Minibinder mutations against a riboflavin kinase

The target was riboflavin kinase from Euryarchaeota.

Target sequence: MRSIMEVETLKRLALMGANKEQVSLSSSIFATSLGMSPQTAARRLSALEEDGYITRVVTPEGQKVRITEKGITCLKSEYRDYCSIFEDGGAPVMRGKVVTGLGEGQYYISLDGYRNQFNDKLGFDPYPGTLNVRLTEPFIPAEHEAVVIAGFKGENRTFGGCKCYPVRIKGVRAAIIRPDRTSYPPNLIEIIAPIKLRESLGLRDGDEVEVTLE

Starting binder sequence: GEKLVLSLNIDDDDDDDDDVTAIDSNGNEIPATATRSDDGDIVTFTTPNGTYTFDLDDDDDTTAATDSNGDTVTIDDIYMAPDQPVIFITVH

This is the structural model for those sequences.
């Protein structure tokens, strides 16, 4: 996004519903809502269209405007910034359902090169296994500070790094673990904890859980 | 008031302004010419209904569209194409 006013203009269009469908507007009415001249509003709309944030159709009654995927992405970046600002005052909560995992995390979690770092950086020695949760909304790692777990050389191969995100689940301190190169969908998370979460919390596939980022 | 839709193709390489139109409220084209200031910021349309002057670089409320009598006209809509080759202005 090129300017603060372009972001504000895009937000105002979204508040009119332009992120969901084409909306009708006139430059004079829209300019009044922004506290600017019709000429300035027209320039802002033209700039948004030129940069690919909106599409427009001109009719005798005015303009019809729709926000593009690029525009929605820009607004979501602003939303993530506000979440970062305010979530220092409250922990974000994620909801999801327990699912069957892939099994590979059990092997990596037990390796001494990782376990030592988990202990030093997370403050617990993980049970060698993961709880897998399919979230109702995707986990977006870029919005959160990661605990970086470095890769290391083993006896016969090199092991890659991962990132951990401290969480709490039903009062248990835990962490989301994400390999640096993952093909998992963004709504699938793997959780490590000092205990076997399924057994200790009586969780089965399909059970709903809340996961709180710390 | 009676609506008037004014248009200008400003991406024309010559100065003859041959892509000027004015459409009245009934959808009929009426005669129109247009001129631009040396810097291109001020556009003046001349029609049988009046002469309308617009400042396209107005960043505040100091400039309003006026007719040939100096009376303020209401701007309903301004559309500028992204590279500004075409401008549509609706007034009443």
């Amino acid at each position: 996004m090129r300017s603060i006013m372009e972001v504000e203009t895009l937000k105002r269009l979204a508040l009119m519903g332009a992120n969901k469908e084409q909306v009708s507007l006139s430059s004079s009415i829209f300019a009044t809502s922004l506290g600017m001249s019709p000429q300035t509003a027209a320039r802002r709309l033209s700039a948004l269209e030129e940069d690919g944030y909106i599409t427009r159709v001109v009719t005798p009654e005015g303009q019809k405007v729709r926000i593009t995927e690029k525009g929605i992405t820009c607004l979501k970046s602003e939303y993530r910034d506000y979440c970062s600002i305010f979530e220092d005052g409250g922990a974000p909560v994620m909801r999801g359902k327990v699912v069957t995992g892939l099994g590979e995390g059990q092997y990596y979690i037990s390796l001494d090169g990782y376990r030592n770092q988990f202990n030093d950086k997370l403050g617990f020695d993980p049970y060698p296994g993961t709880l897998n949760v399919r979230l109702t909304e995707p986990f977006i790692p870029a919005e959160h500070e990661a605990v970086v777990i470095a890769g290391f050389k083993g006896e016969n191969r090199t092991f890659g790094g991962c990132k951990c995100y401290p969480v709490r689940i039903k009062g248990v301190r835990a962490a989301i673990i994400r390999p640096d190169r993952t093909s998992y969908p963004p709504n699938l998370i793997e959780i490590i904890a000092p205990i076997k979460l399924r057994e200790s919390l009586g969780l089965r596939d399909g059970d709903e859980v809340e996961v709180t980022l710390e | 008031g009676e609506k008037l839709v004014l248009s200008l193709n400003i991406d024309d390489d010559d100065d003859d302004d041959d892509d000027v139109t004015a459409i009245d409220s009934n959808g009929n084209e009426i005669p129109a010419t247009a001129t631009r200031s040396d810097d291109g910021d001020i556009v003046t349309f001349t029609t049988p209904n009046g002469t309308y002057t617009f400042d396209l670089d107005d960043d505040d409320d100091t400039t309003a569209a006026t007719d040939s009598n100096g009376d303020t006209v209401t701007i309903d809509d301004i559309y500028m194409a992204p590279d500004q080759p075409v401008i549509f202005i609706t007034v009443h």

All structures and binding effects described here were computed, not measured.

The first candidate, with binder mutations I75Y, D76S and P82M, was predicted to bind more weakly than the starting design. The backbones of Ile75 and Asp76, in the binder's seventh strand, had hydrogen-bonded to target Ser28, while loop residue Pro82 had rested against target Glu49 and Glu50. The candidate could not be placed reliably on the target, leaving the cause unclear, and was dropped.

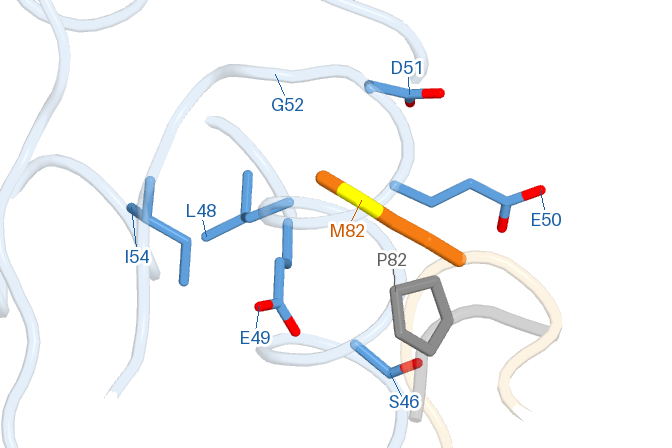
P82M near target Glu49 and Glu50, with the old side chain gray, the new one orange and target residues blue. These views use one predicted model apiece and draw its polar contacts as dashes; the text follows the consensus of the predictions, so the two can differ.

Pairing P82K with F88W was predicted to boost binding over the start. Lys82 gave up the proline's contacts. In the eighth strand, however, where Phe88 had made no steady contact, Trp88 lay against target Val58, Glu61 and Gly62 and hydrogen-bonded to the backbone of target Pro60. Tryptophan's larger ring and NH donor plausibly suited this site, although neither mutation was tried alone. Binder Asp57 also gained a salt bridge to target Arg43. Both mutations were kept.

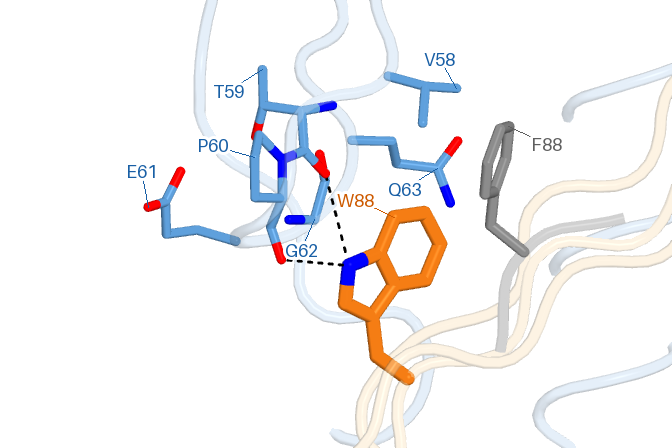
F88W beside target Val58, Pro60, Glu61 and Gly62.

Together, D58N, D59S, D77N and I78L were expected to reduce affinity sharply relative to the best design so far, and were discarded. Binder Asp59 had formed a salt bridge with target Arg43, Asp77 had hydrogen-bonded to target Ser27 and Gln63, and Ile78 had fitted against the target helix at Pro38, Gln39 and Ala42. No dependable complex emerged; losing the charge pair or reshaping residue 78 may have hurt.

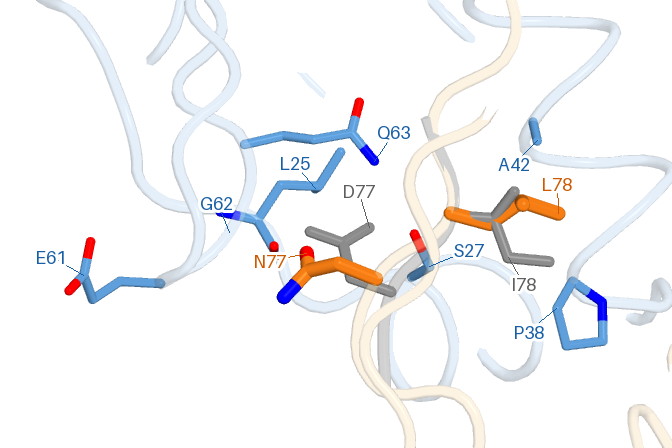
I78L and D77N with target Ser27, Pro38, Ala42 and Gln63.

A candidate carrying V5T, L56H, A64G and D76Y was predicted to bind far more weakly and was set aside. Binder Val5 and Ala64 had made little or no contact, while Leu56 had bonded through its backbone to target Arg43, and Asp76 likewise to target Ser26 and Ser28. With the new arrangement uncertain, these contacts did not explain the loss.

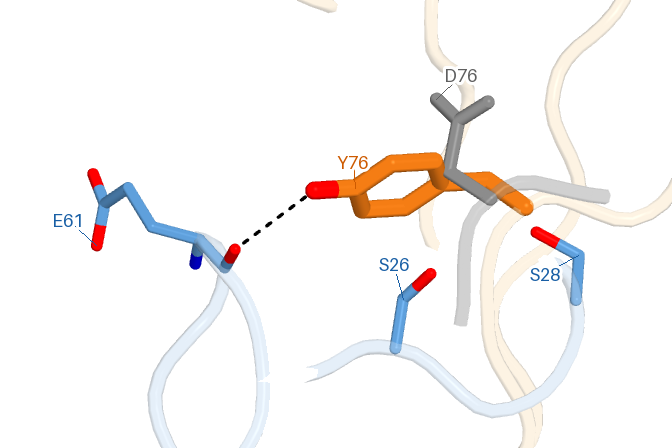
D76Y near target Ser26, Ser28 and Glu61.

On its own, Y79L was predicted to diminish binding greatly. Tyr79, in the binder's seventh strand, had lain against target Arg56 and Val58, and the leucine version found no convincing placement. A broad aromatic ring probably covered those side chains better than a shorter, branched group could. Tyrosine stayed.

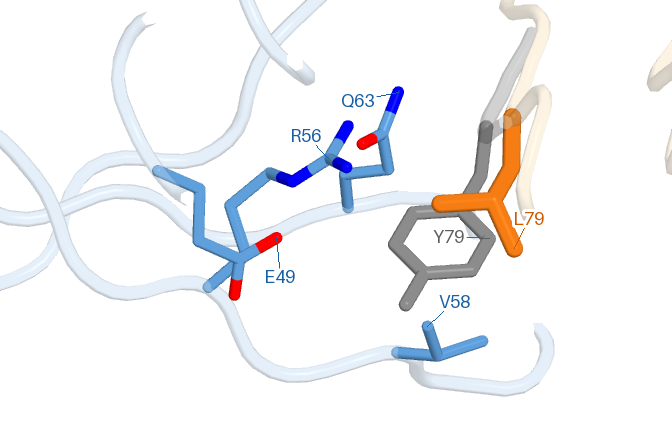
Y79L beside target Arg56, Val58 and Gln63.

The loop mutation D61P was expected to enhance affinity. Asp61 had only grazed target Met36, whereas Pro61 settled against it, and binder Met80 regained contact with target Arg43. A nonpolar ring was likely a better neighbor for methionine than a carboxylate, and may also have stiffened the loop. D61P joined the best design so far.

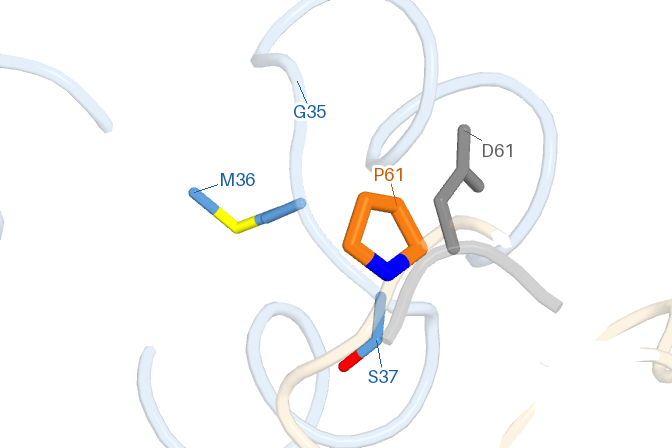
D61P with target Gly35, Met36 and Ser37.

Much weaker binding was predicted for D59N, D77S, I78L and A81L combined, and none was kept. Binder Asp59 and Ala81 had been only marginally in contact by this stage. Suspicion therefore fell on Asp77's hydrogen bonds and Ile78's fit against the target helix, though there was no trustworthy model to confirm either.

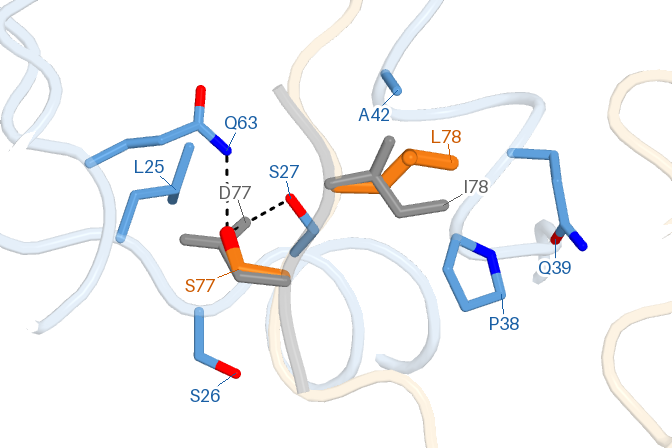
I78L and D77S among target Ser27, Pro38, Gln39, Ala42 and Gln63.

M80T alone was expected to reduce affinity severely and was rejected. Met80, in the seventh strand, had leaned on target Ala42 and Arg43 while its backbone bonded to target Ser46 and Arg56. The new binding geometry was unresolved, but short, polar threonine was probably unable to fill the same space.

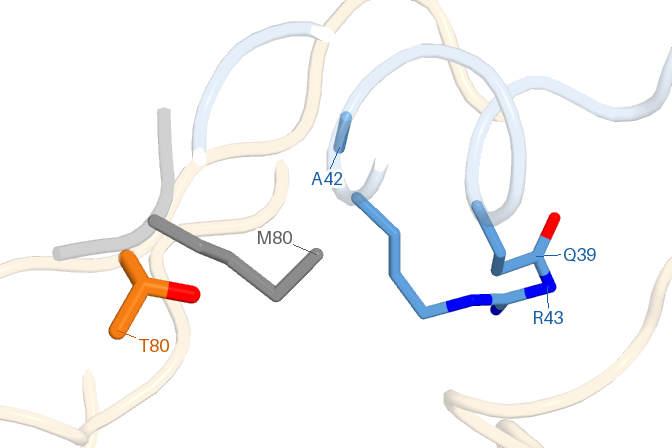
M80T facing target Gln39, Ala42 and Arg43.

With D59M and D77N, the binder was predicted to bind more weakly. Met59 remained at the fringe of the interface. Asn77 kept the hydrogen bonds to target Ser27 and Gln63, but traded a bond to the target backbone at Gln63 for one at Leu25. Elsewhere, binder Ile75 lost its packing with target Pro38, as did Met80 with target Ala42, which may explain the decline. The pair was not adopted.

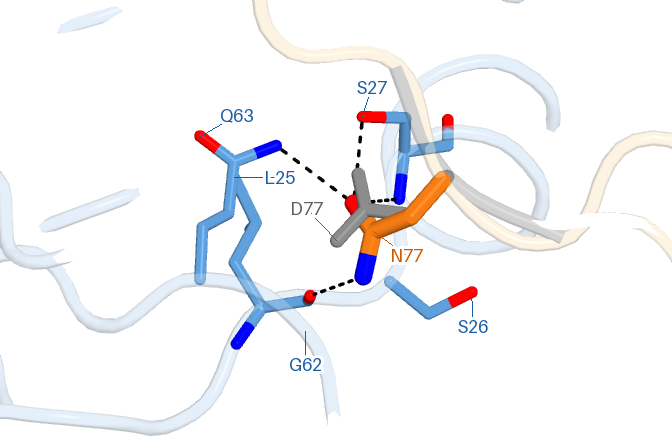
D77N near target Leu25, Ser27 and Gln63.

The combination of T63N, D77N, M80L and D83N was predicted to bind more tightly. Loop residue Asn63 reached target Pro38, where threonine had made no lasting contact, and Asn77 again bonded to the backbone of target Leu25. Leu80 preserved methionine's contacts, consistent with a need for a sizeable hydrophobic group, while residue 83 stayed out of the interface. All four were carried forward, with no single mutation isolated as the cause.

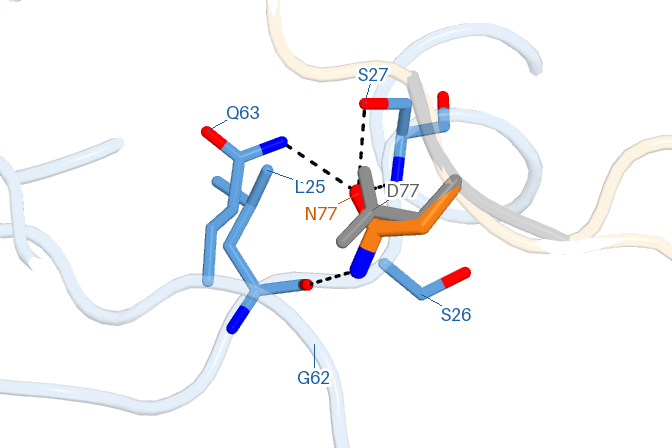
D77N alongside target Leu25, Ser26, Ser27 and Gln63.

L56S, N77L and L80D were predicted to diminish binding greatly, and the best design so far stood. No reliable complex was obtained. Leucine could not supply Asn77's side-chain hydrogen bonds, and Asp80 put a charge where leucine had nestled against target Ala42 and Arg43; either could have been costly.

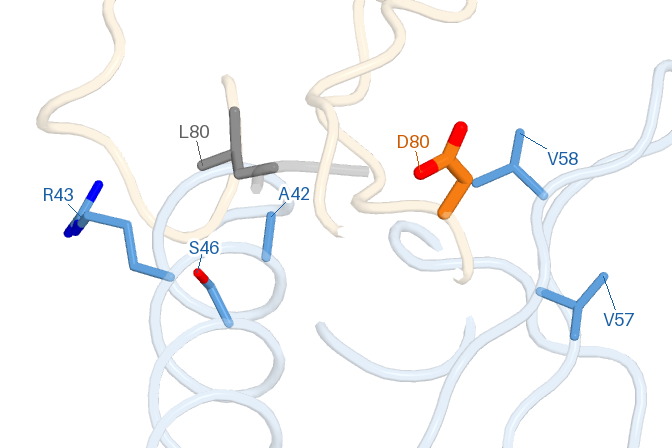
L80D near target Ala42, Arg43 and Ser46.

A large drop in affinity was expected from S7D, D18N and A81R, which were not retained. Binder Ser7, in the first strand, and Asp18, in a loop, had no stable target contacts, and Ala81 had merely brushed target Ser46. The candidate's placement was uncertain, and the old contacts offered no explanation.

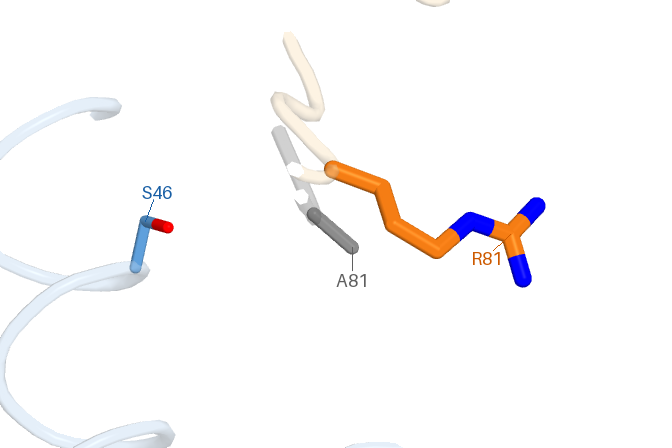
A81R beside target Ser46.

The candidate with D60S, I75V, I78T and Y79H was predicted to bind far more weakly and was abandoned. Binder Ile75 and Ile78 had both covered target Pro38, and Tyr79 had covered target Arg56 and Val58. Smaller or more polar replacements probably eroded this packing, although their contacts could not be modelled with confidence.

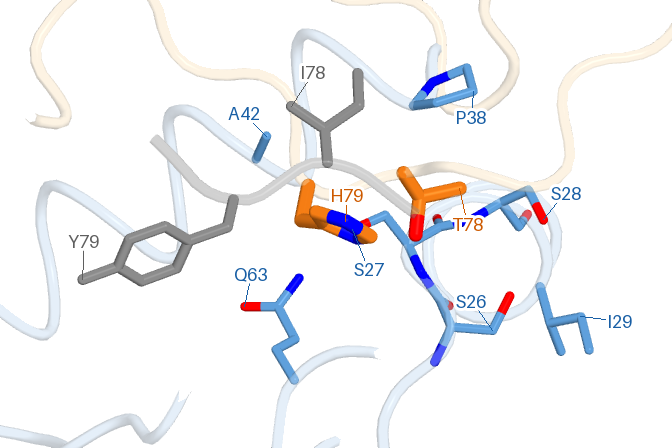
I78T and Y79H with target Ser27, Pro38, Ala42 and Gln63.

V20A was predicted to leave binding essentially unchanged. Neither side chain at this second-strand position engaged the target, and valine was retained.

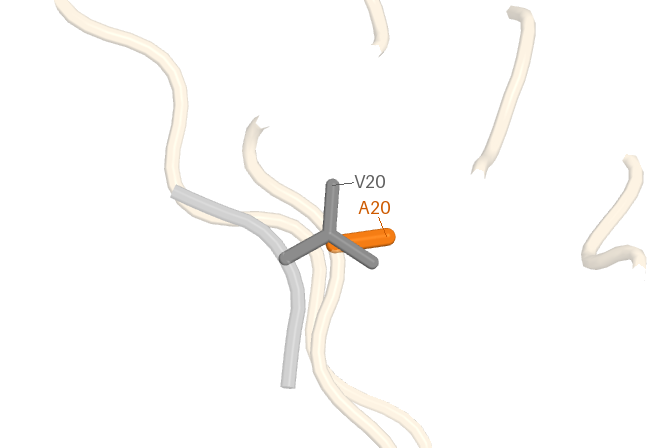
V20A, with no target residue close enough to be drawn.

D18N, A81R and P85V together were expected to enhance affinity and were kept. Unlike the small alanine, Arg81 formed a salt bridge with target Glu49, though it also approached the like-charged target Arg56. Binder Leu80 lost contact with target Ala42, and Asp76 lost a backbone bond to target Ser27. Asn18 and Val85 made no steady contacts. The salt bridge may have helped, but D18N and A81R had fared badly alongside S7D, suggesting that S7D was harmful, that P85V was needed, or both.

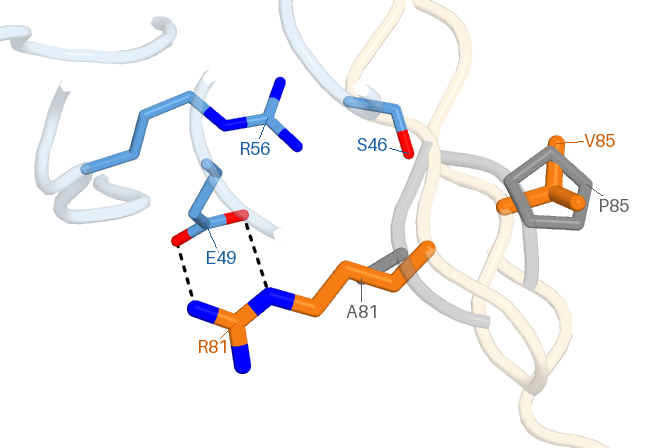
A81R and P85V with target Ser46, Glu49 and Arg56.

The overall best design carried D18N, D61P, T63N, D77N, M80L, A81R, P82K, D83N, P85V and F88W. It had a confidently modelled interface and was predicted to bind far more tightly than the start.

Final binder sequence: GEKLVLSLNIDDDDDDDNDVTAIDSNGNEIPATATRSDDGDIVTFTTPNGTYTFDLDDDDPTNAATDSNGDTVTIDNIYLRKNQVVIWITVH

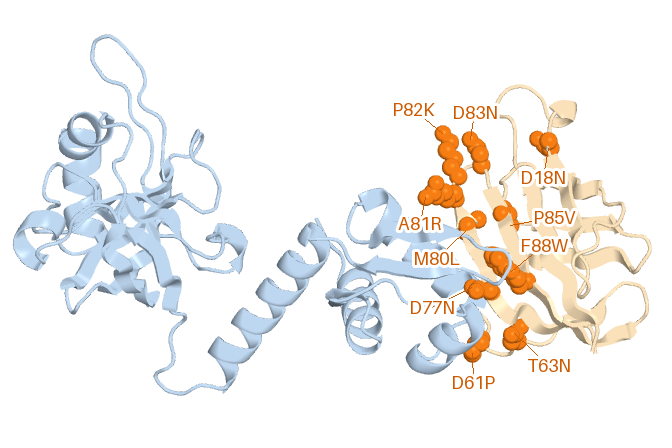
The final complex, with the target pale blue, the binder pale orange and side chains differing from the start as orange spheres.

Overall, the predictions favored a binder strand spanning residues 75 to 81, with backbone hydrogen bonds to target Ser26, Ser27, Ser28, Ser46, Arg56 and Gln63. Along it they favored Asp or Asn at 77 for bonding to target Ser27 and Gln63, isoleucines at 75 and 78 over target Pro38, tyrosine at 79 across target Arg56 and Val58, and Met or Leu at 80 against target Arg43. Better designs added Trp88 at the target's 60–62 loop, Pro61 on target Met36, Asn63 on target Pro38 and, depending on the accompanying mutations, Arg81 by target Glu49. The clearest things to avoid were leucine at 79 and threonine at 80. Replacing Asp76 or Ile78, or putting a charge at 80, also fared poorly, though only ever tested in combinations.